# Nanobody mutations against PemK

The target is the growth inhibitor PemK from Bacteroidota.

Target sequence: MMYNQGDIVIIKFPFSDLPEVKKRPALVISNDKVNCTGDYLLVQITSKIKNDGLSFKLSPEDFVNNKSLPLESYIRLHKIFLLNSNLILSKATSIKDVCLSEITKNIIKLIN

Starting nanobody, numbered sequentially along the chain: EVQLVESGGGLVQPGRSLTLSCAASGFILYLFFAGWYRQAPGKQRELVAAILWDFTVYADSVKGRFTISRDNAKNSIYLQMNSLRPEDTALYYCARSGVSDGESGNVWGQGTQVTVSS

In silico complex, binder last:
């Protein structure tokens, strides 16, 4: 199991012939039950502001060791996707447990 | 079972338009990267376009002419091909990104032929 819930990972677009030029950050929201399979449930991270009530803003204090992303970053709570570890290039950073709990709580509210 | 079925190919004149469709069954397409690839005779298969929600990517050779889109209700993706050129002639494949419970690579459709000729 290479990545854990709360990790912010760098993913590449699934191009058969293209290099890692197309890279994006995403948050691992799946727990060990999923992650042990080599697949991960992820949620989109964007720097774009949206006014639809579906964004969670990441503040610098939300990152472990204050290792923040280069741009202001938003979790798009409904943009969940499944990806195999072979399309995950690396771990960039991680968020603190309290932030992770709040994000997952807000995602669950979209289902309940 | 997991399946991708392409349709909409054909013979068209240069400068015309064509819409390709790809219907997915056995899985929810919107949870995956999905895309269109093409292979011309004697050439390697190349990516044409890919989509995951609002993330889209296009090969440089088709930018401004081709548009990928998704219809979640129909579990389908589409490729709108405008201003077609003879060099767009190829077998076009729909693909979904691979996951652990199957193959290590993409899931592929059978392909649909597009021929651009006078």
């Amino acid at each position: 199991m290479m990545y854990n819930q709360g990790d912010i990972v760098i993913i590449k677009f699934p191009f058969s012939d293209l290099p890692e030029v197309k890279k994006r950050p995403a948050l691992v929201i799946s727990n060990d039950k999923v992650n042990c399979t080599g697949d991960y449930l992820l949620v989109q991270i964007t720097s774009k502001i949206k006014n639809d009530g579906l964004s969670f803003k990441l503040s610098p204090e939300d990152f472990v060791n204050n290792k923040s992303l280069p741009l202001e970053s938003y979790i798009r709570l409904h943009k969940i996707f499944l990806l195999n570890s072979n399309l995950i290039l690396s771990k960039a950073t991680s968020i603190k447990d309290v932030c992770l709990s709040e994000i997952t709580k807000n995602i669950i509210k979209l289902i309940n | 079972e997991v399946q991708l079925v392409e349709s909409g190919g054909g013979l068209v004149q240069p400068g015309r338009s064509l819409t390709l469709s790809c219907a997915a069954s056995g899985f929810i397409l919107y949870l995956f990267f999905a895309g269109w690839y093409r292979q011309a005779p004697g050439k390697q298969r190349e990516l044409v376009a890919a989509i995951l929600w609002d993330f889209t990517v296009y090969a440089d050779s088709v930018k401004g002419r081709f548009t990928i889109s998704r219809d979640n209700a129909k579990n389908s993706i589409y490729l709108q091909m405008n201003s077609l050129r003879p060099e767009d002639t190829a077998l076009y494949y729909c693909a979904r990104s691979g996951v652990s419970d199957g193959e290590s690579g993409n899931v592929w459709g059978q392909g649909t032929q597009v021929t651009v000729s006078s």

All structures here are computer models, and the effects on binding are predicted from them rather than measured.

## 1. Positions 33 and 53

What happens if the nanobody takes two mutations, phenylalanine 33 to tryptophan and tryptophan 53 to leucine? It ranks worse than the starting design, which remains the baseline. Phe33 originally rests against the target's Phe13, Pro14 and Leu83, and Trp53 against its Lys79, Ile80 and Phe81. The variant cannot be placed reliably on PemK, and neither mutation can be blamed alone.

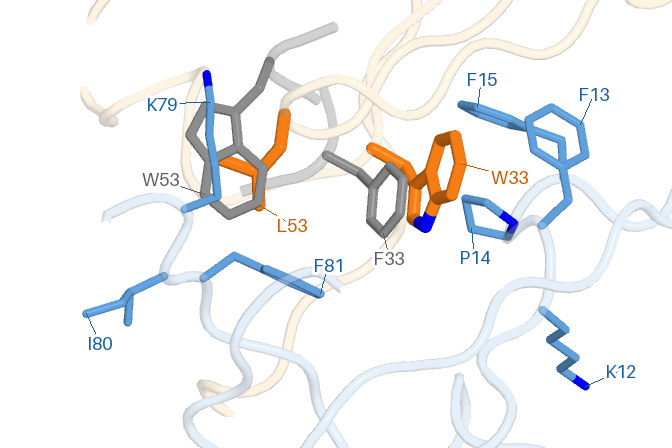
Phenylalanine 33 to tryptophan and tryptophan 53 to leucine, with old side chains gray, new ones orange and target residues, including Phe13 and Lys79, blue. In every panel, a dashed line is a polar contact in that particular model; the text goes by what most predictions agree on, which may be fewer bonds.

## 2. Position 31

How does leucine 31 to tryptophan, in CDR1, fare? This variant ranks worse. Leu31 makes a backbone-to-backbone hydrogen bond with target Leu82, which a bigger side chain would not directly improve. The bulky ring may disturb that pairing, but the modelled complex is too uncertain to tell.

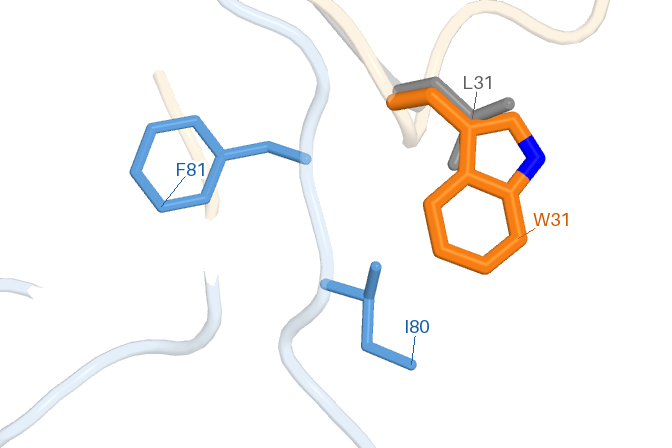
Leucine 31 to tryptophan, beside target Ile80 and Phe81.

## 3. Position 53

And tryptophan 53 to asparagine, in CDR2? The ranking is worse. No dependable binding geometry emerges, but a small polar amide probably cannot cover target Lys79, Ile80 and Phe81 as the broad indole ring does.

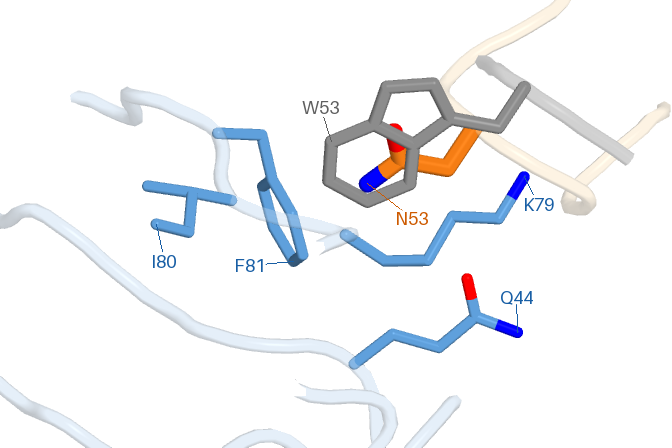
Tryptophan 53 to asparagine, near target Lys79, Ile80 and Phe81.

## 4. Position 33

What does phenylalanine 33 to methionine do? It ranks far better and becomes the baseline. Met33 keeps the contacts with target Phe13, Pro14 and Leu83 and also reaches Phe15.

Its neighbours shift too. The nanobody's Leu47 and Ala50 leave target Phe15 for Pro14 and Phe13 respectively, its Leu52 gains target Phe13, and its Trp53 stops packing against target Ile80. A flexible hydrophobic chain plausibly settles into this nonpolar patch more easily than a rigid ring.

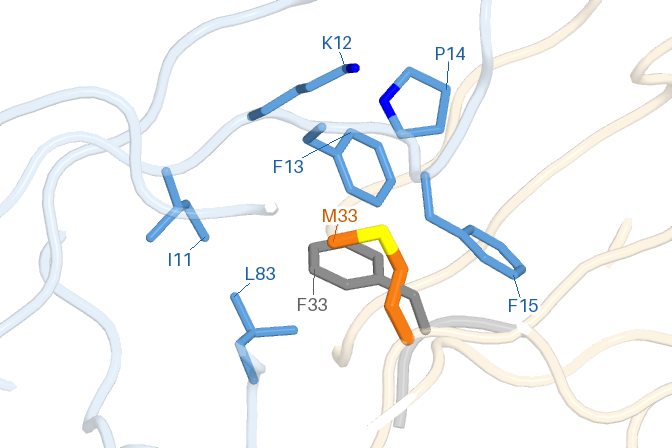
Phenylalanine 33 to methionine, among target Phe13, Pro14, Phe15 and Leu83.

## 5. Positions 30 and 97

What about tyrosine 30 to serine together with serine 97 to isoleucine? The pair ranks better, and both are carried forward. Residue 30 only grazes target Ile80, before and after. In CDR3, Ser97 lies against target Phe15, whereas Ile97 lies against Pro14.

Target Phe15 now meets the nanobody's Leu47, Ala50 and Val57 instead of its Met33 and Tyr37, and Met33 also leaves target Pro14. Isoleucine is a reasonable hydrophobic partner for a proline ring, but the trial does not separate the two mutations.

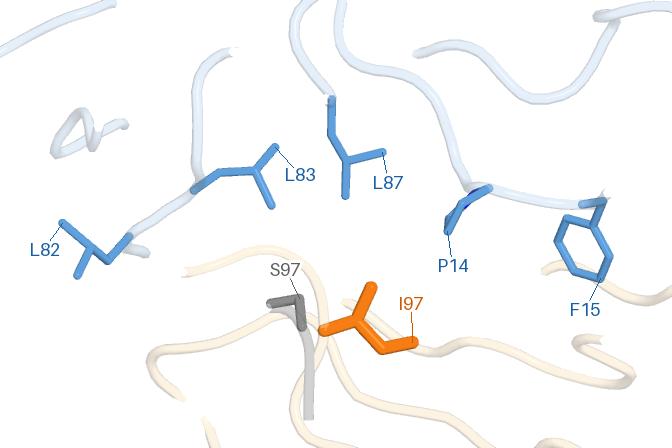
Serine 97 to isoleucine, near target Pro14 and Phe15.

## 6. Position 53

Where does tryptophan 53 to methionine land? It ranks far worse. In this baseline, Trp53 leans on target Lys79 and hydrogen-bonds to the backbone of Ile80. Met53 touches Lys79 and Phe81 but cannot donate that bond.

Elsewhere, the nanobody's Leu52 gains target Ile11 and Leu83, and its Asp54 gains a backbone hydrogen bond to target Gln44. However, its Leu31 and Phe32 lose target Leu82, and its Met33 loses target Leu83. This suggests that tryptophan helps seat CDR1 as well.

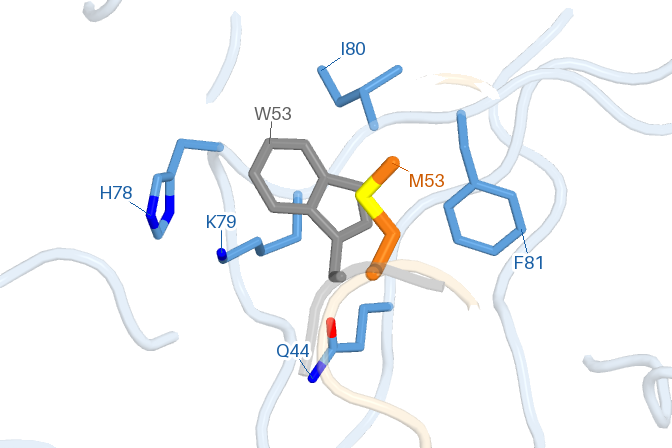
Tryptophan 53 to methionine, with target Lys79, Ile80 and Phe81.

## 7. Position 57

What follows from mutating valine 57 to glycine? The design ranks worse. Val57 sits against target Phe13, Phe15 and Lys22, while glycine merely brushes Phe13, Pro14 and Phe15. Target Pro14 gains the nanobody's Met33 and Ala50 but loses its Ile97, and Ala50 leaves target Phe15. Removing the side chain likely costs hydrophobic packing and may loosen the backbone.

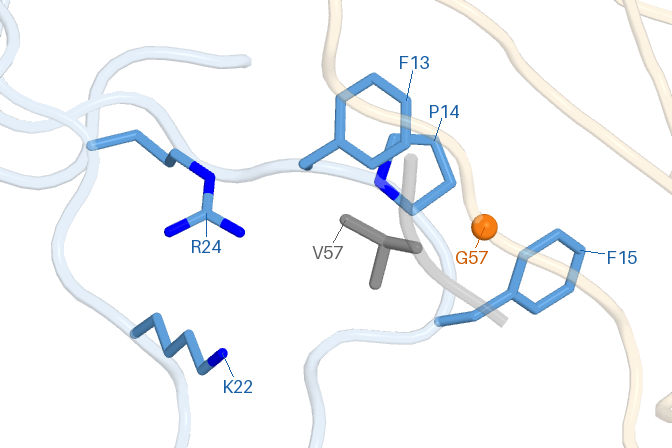
Valine 57 to glycine, facing target Phe13, Phe15 and Lys22.

## 8. Position 59

How does alanine 59 to methionine compare? It ranks about the same, so alanine stays. Both touch target Phe15, and methionine extends to Asp17. A nonpolar chain probably gains little from meeting a charged carboxylate.

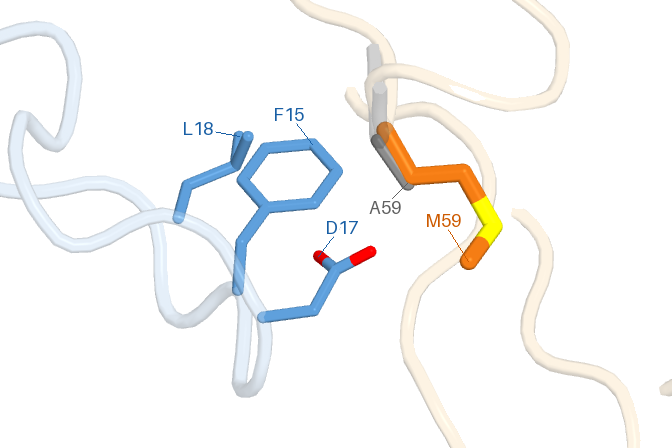
Alanine 59 to methionine, alongside target Phe15, Asp17 and Leu18.

## 9. Position 52

What comes of leucine 52 to phenylalanine? The result ranks far worse. Leu52 nestles against the rings of target Phe13 and Phe81. A wider, stiffer side chain may not fit there, although the variant yields no trustworthy complex in which to check.

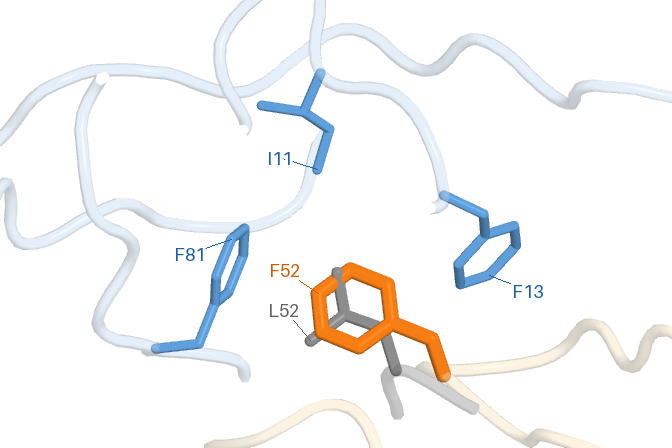
Leucine 52 to phenylalanine, near target Ile11, Phe13 and Phe81.

## 10. Position 53

How does tryptophan 53 to asparagine fare on the present baseline? Here it ranks far worse. Asn53 still touches target Lys79, and it trades the hydrogen bond to the Ile80 backbone for bonds to the target's Gln44 and Lys79 backbone. These apparently do not make up for the lost ring, perhaps because polar groups must give up bonds to water to form them.

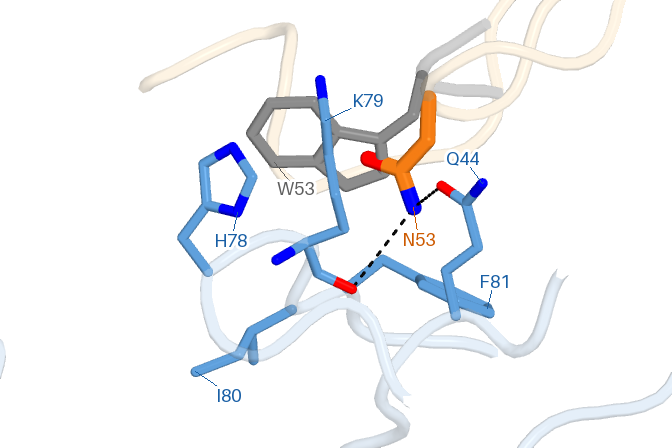
Tryptophan 53 to asparagine, beside target Gln44, Lys79 and Ile80.

## 11. Position 54

What if we mutate aspartate 54 to threonine? That ranks far worse. Asp54 hydrogen-bonds to target Gln44 and forms a salt bridge with Lys79. The variant's placement is uncertain, but neutral threonine cannot pair charges with lysine, which is a likely reason for the drop.

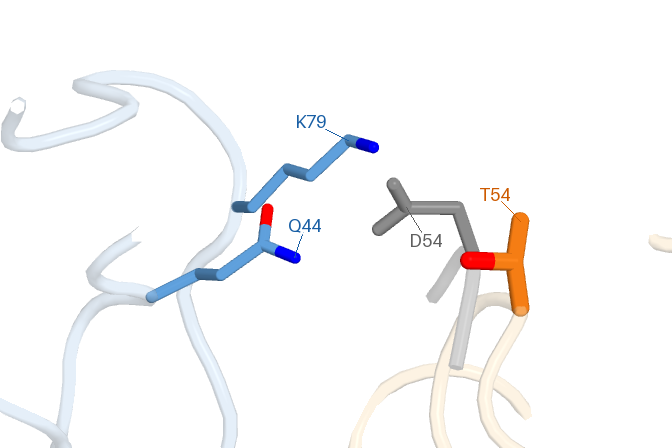
Aspartate 54 to threonine, with target Gln44 and Lys79.

## 12. Positions 53 and 57

What do tryptophan 53 to threonine and valine 57 to phenylalanine do together? They rank far worse. The first removes the ring that engages target Lys79 and Ile80, and the second adds bulk where valine meets target Phe13, Phe15 and Lys22. No reliable arrangement is predicted. Losing Trp53 could be enough, given the earlier trials, so the effect of Phe57 is unresolved.

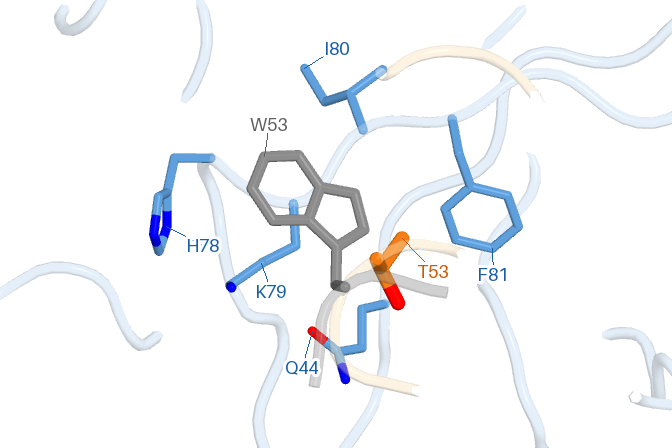
Tryptophan 53 to threonine, near target Lys79, Ile80 and Phe81.

## 13. Position 55

And phenylalanine 55 to aspartate? This design ranks better and takes over as the baseline. Phe55 lies against target Arg24 and Gln44. Asp55 gives up Gln44 but stays against Arg24 and forms a salt bridge with it. A complementary charge appears to suit this arginine more than an aromatic face does.

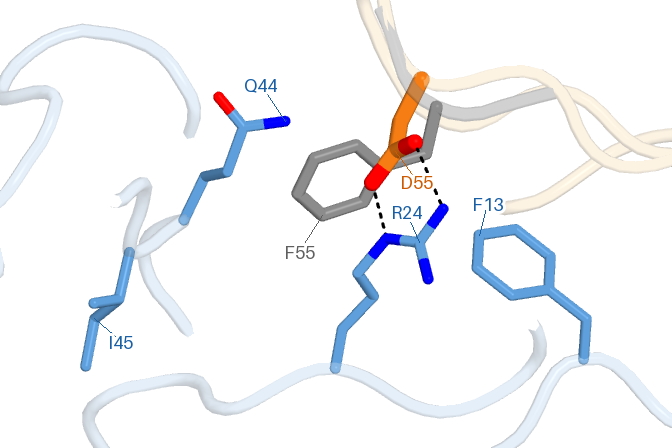
Phenylalanine 55 to aspartate, beside target Arg24 and Gln44.

## 14. Position 33

What happens on returning methionine 33 to phenylalanine? The reversal ranks far worse. Met33 now contacts target Phe13 and Leu83, and with the ring restored the nanobody has no convincing position on PemK. This agrees with trial 4 and suggests that shape matters here as well as hydrophobicity.

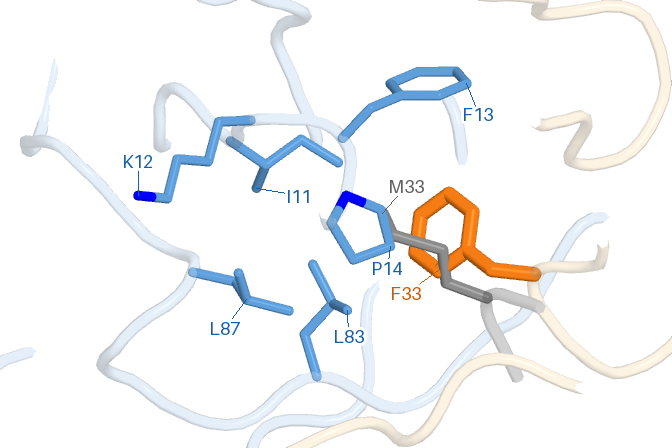
Methionine 33 to phenylalanine, among target Phe13, Pro14 and Leu83.

## 15. Position 31

Where does leucine 31 to histidine rank? It comes out roughly level with the baseline, which keeps leucine. The backbone hydrogen bond with target Leu82 persists. A main-chain contact can plausibly tolerate different side chains, though trial 2 suggests a limit on their size.

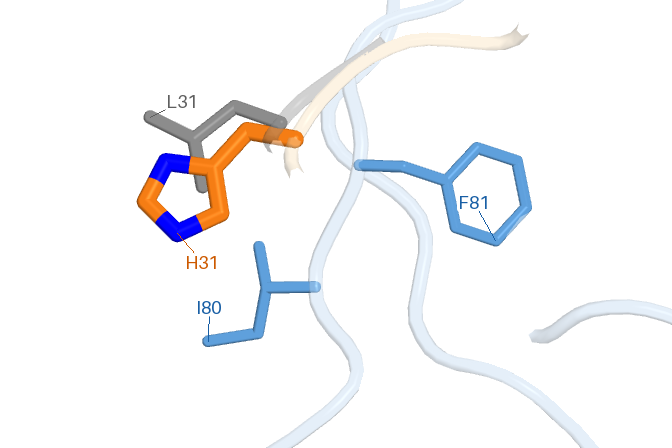
Leucine 31 to histidine, next to target Ile80 and Phe81.

## 16. Position 52

With Asp55 in the nanobody, what does leucine 52 to phenylalanine do? Once more it ranks far worse. Leu52 still contacts target Phe13 and Phe81, while the variant cannot be positioned with confidence. Crowding remains a reasonable but unconfirmed explanation.

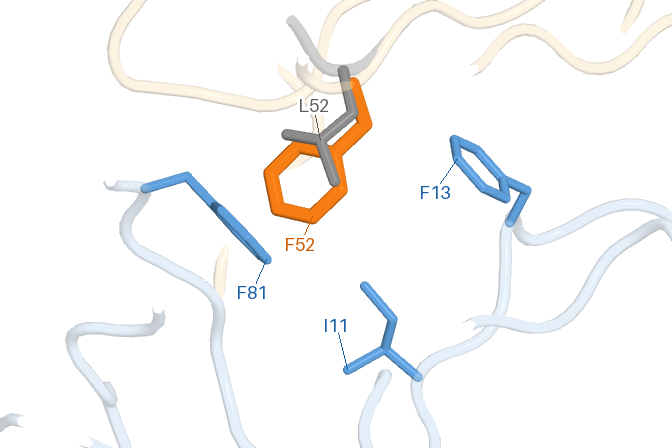
Leucine 52 to phenylalanine, overlaid on the earlier design's pose, with target Ile11, Phe13 and Phe81.

## What PemK wants from a binder

The best design overall comes from trial 13 and ranks far better than the start. It carries tyrosine 30 to serine, phenylalanine 33 to methionine, phenylalanine 55 to aspartate and serine 97 to isoleucine, and its interface is predicted with confidence.

Final sequence: EVQLVESGGGLVQPGRSLTLSCAASGFILSLFMAGWYRQAPGKQRELVAAILWDDTVYADSVKGRFTISRDNAKNSIYLQMNSLRPEDTALYYCARIGVSDGESGNVWGQGTQVTVSS

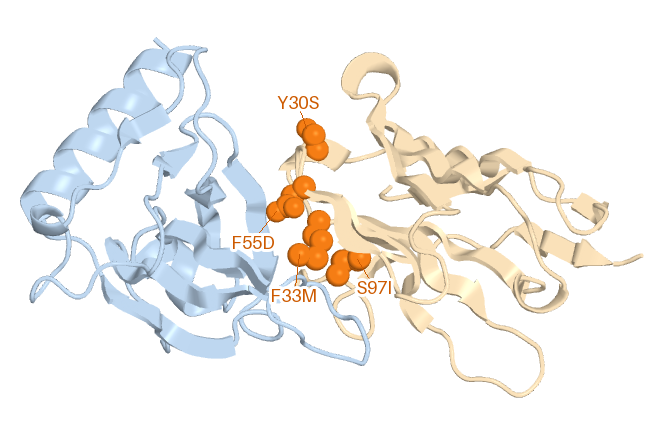
The whole final complex, with the target pale blue, the nanobody pale orange and side chains that differ from the start as orange spheres.

Against the target's hydrophobic Phe13, Pro14, Phe15, Phe81 and Leu83, the predictions favor nonpolar, nonaromatic side chains: the nanobody's Met33, Leu52 and Val57. Its Ile97 fits that pattern, though it is tested only alongside Ser30. They also favor Trp53, for its broad ring and its hydrogen bond to the target backbone, and aspartates at 54 and 55, facing target Lys79 and Arg24 respectively.

Nanobody position 31, which pairs with target Leu82 through its backbone, accepts leucine or histidine, and position 59 accepts alanine or methionine. For predicted binding, the choices to avoid are phenylalanine at 33 or 52, tryptophan at 31, glycine at 57, smaller replacements for Trp53 and neutral threonine in place of Asp54.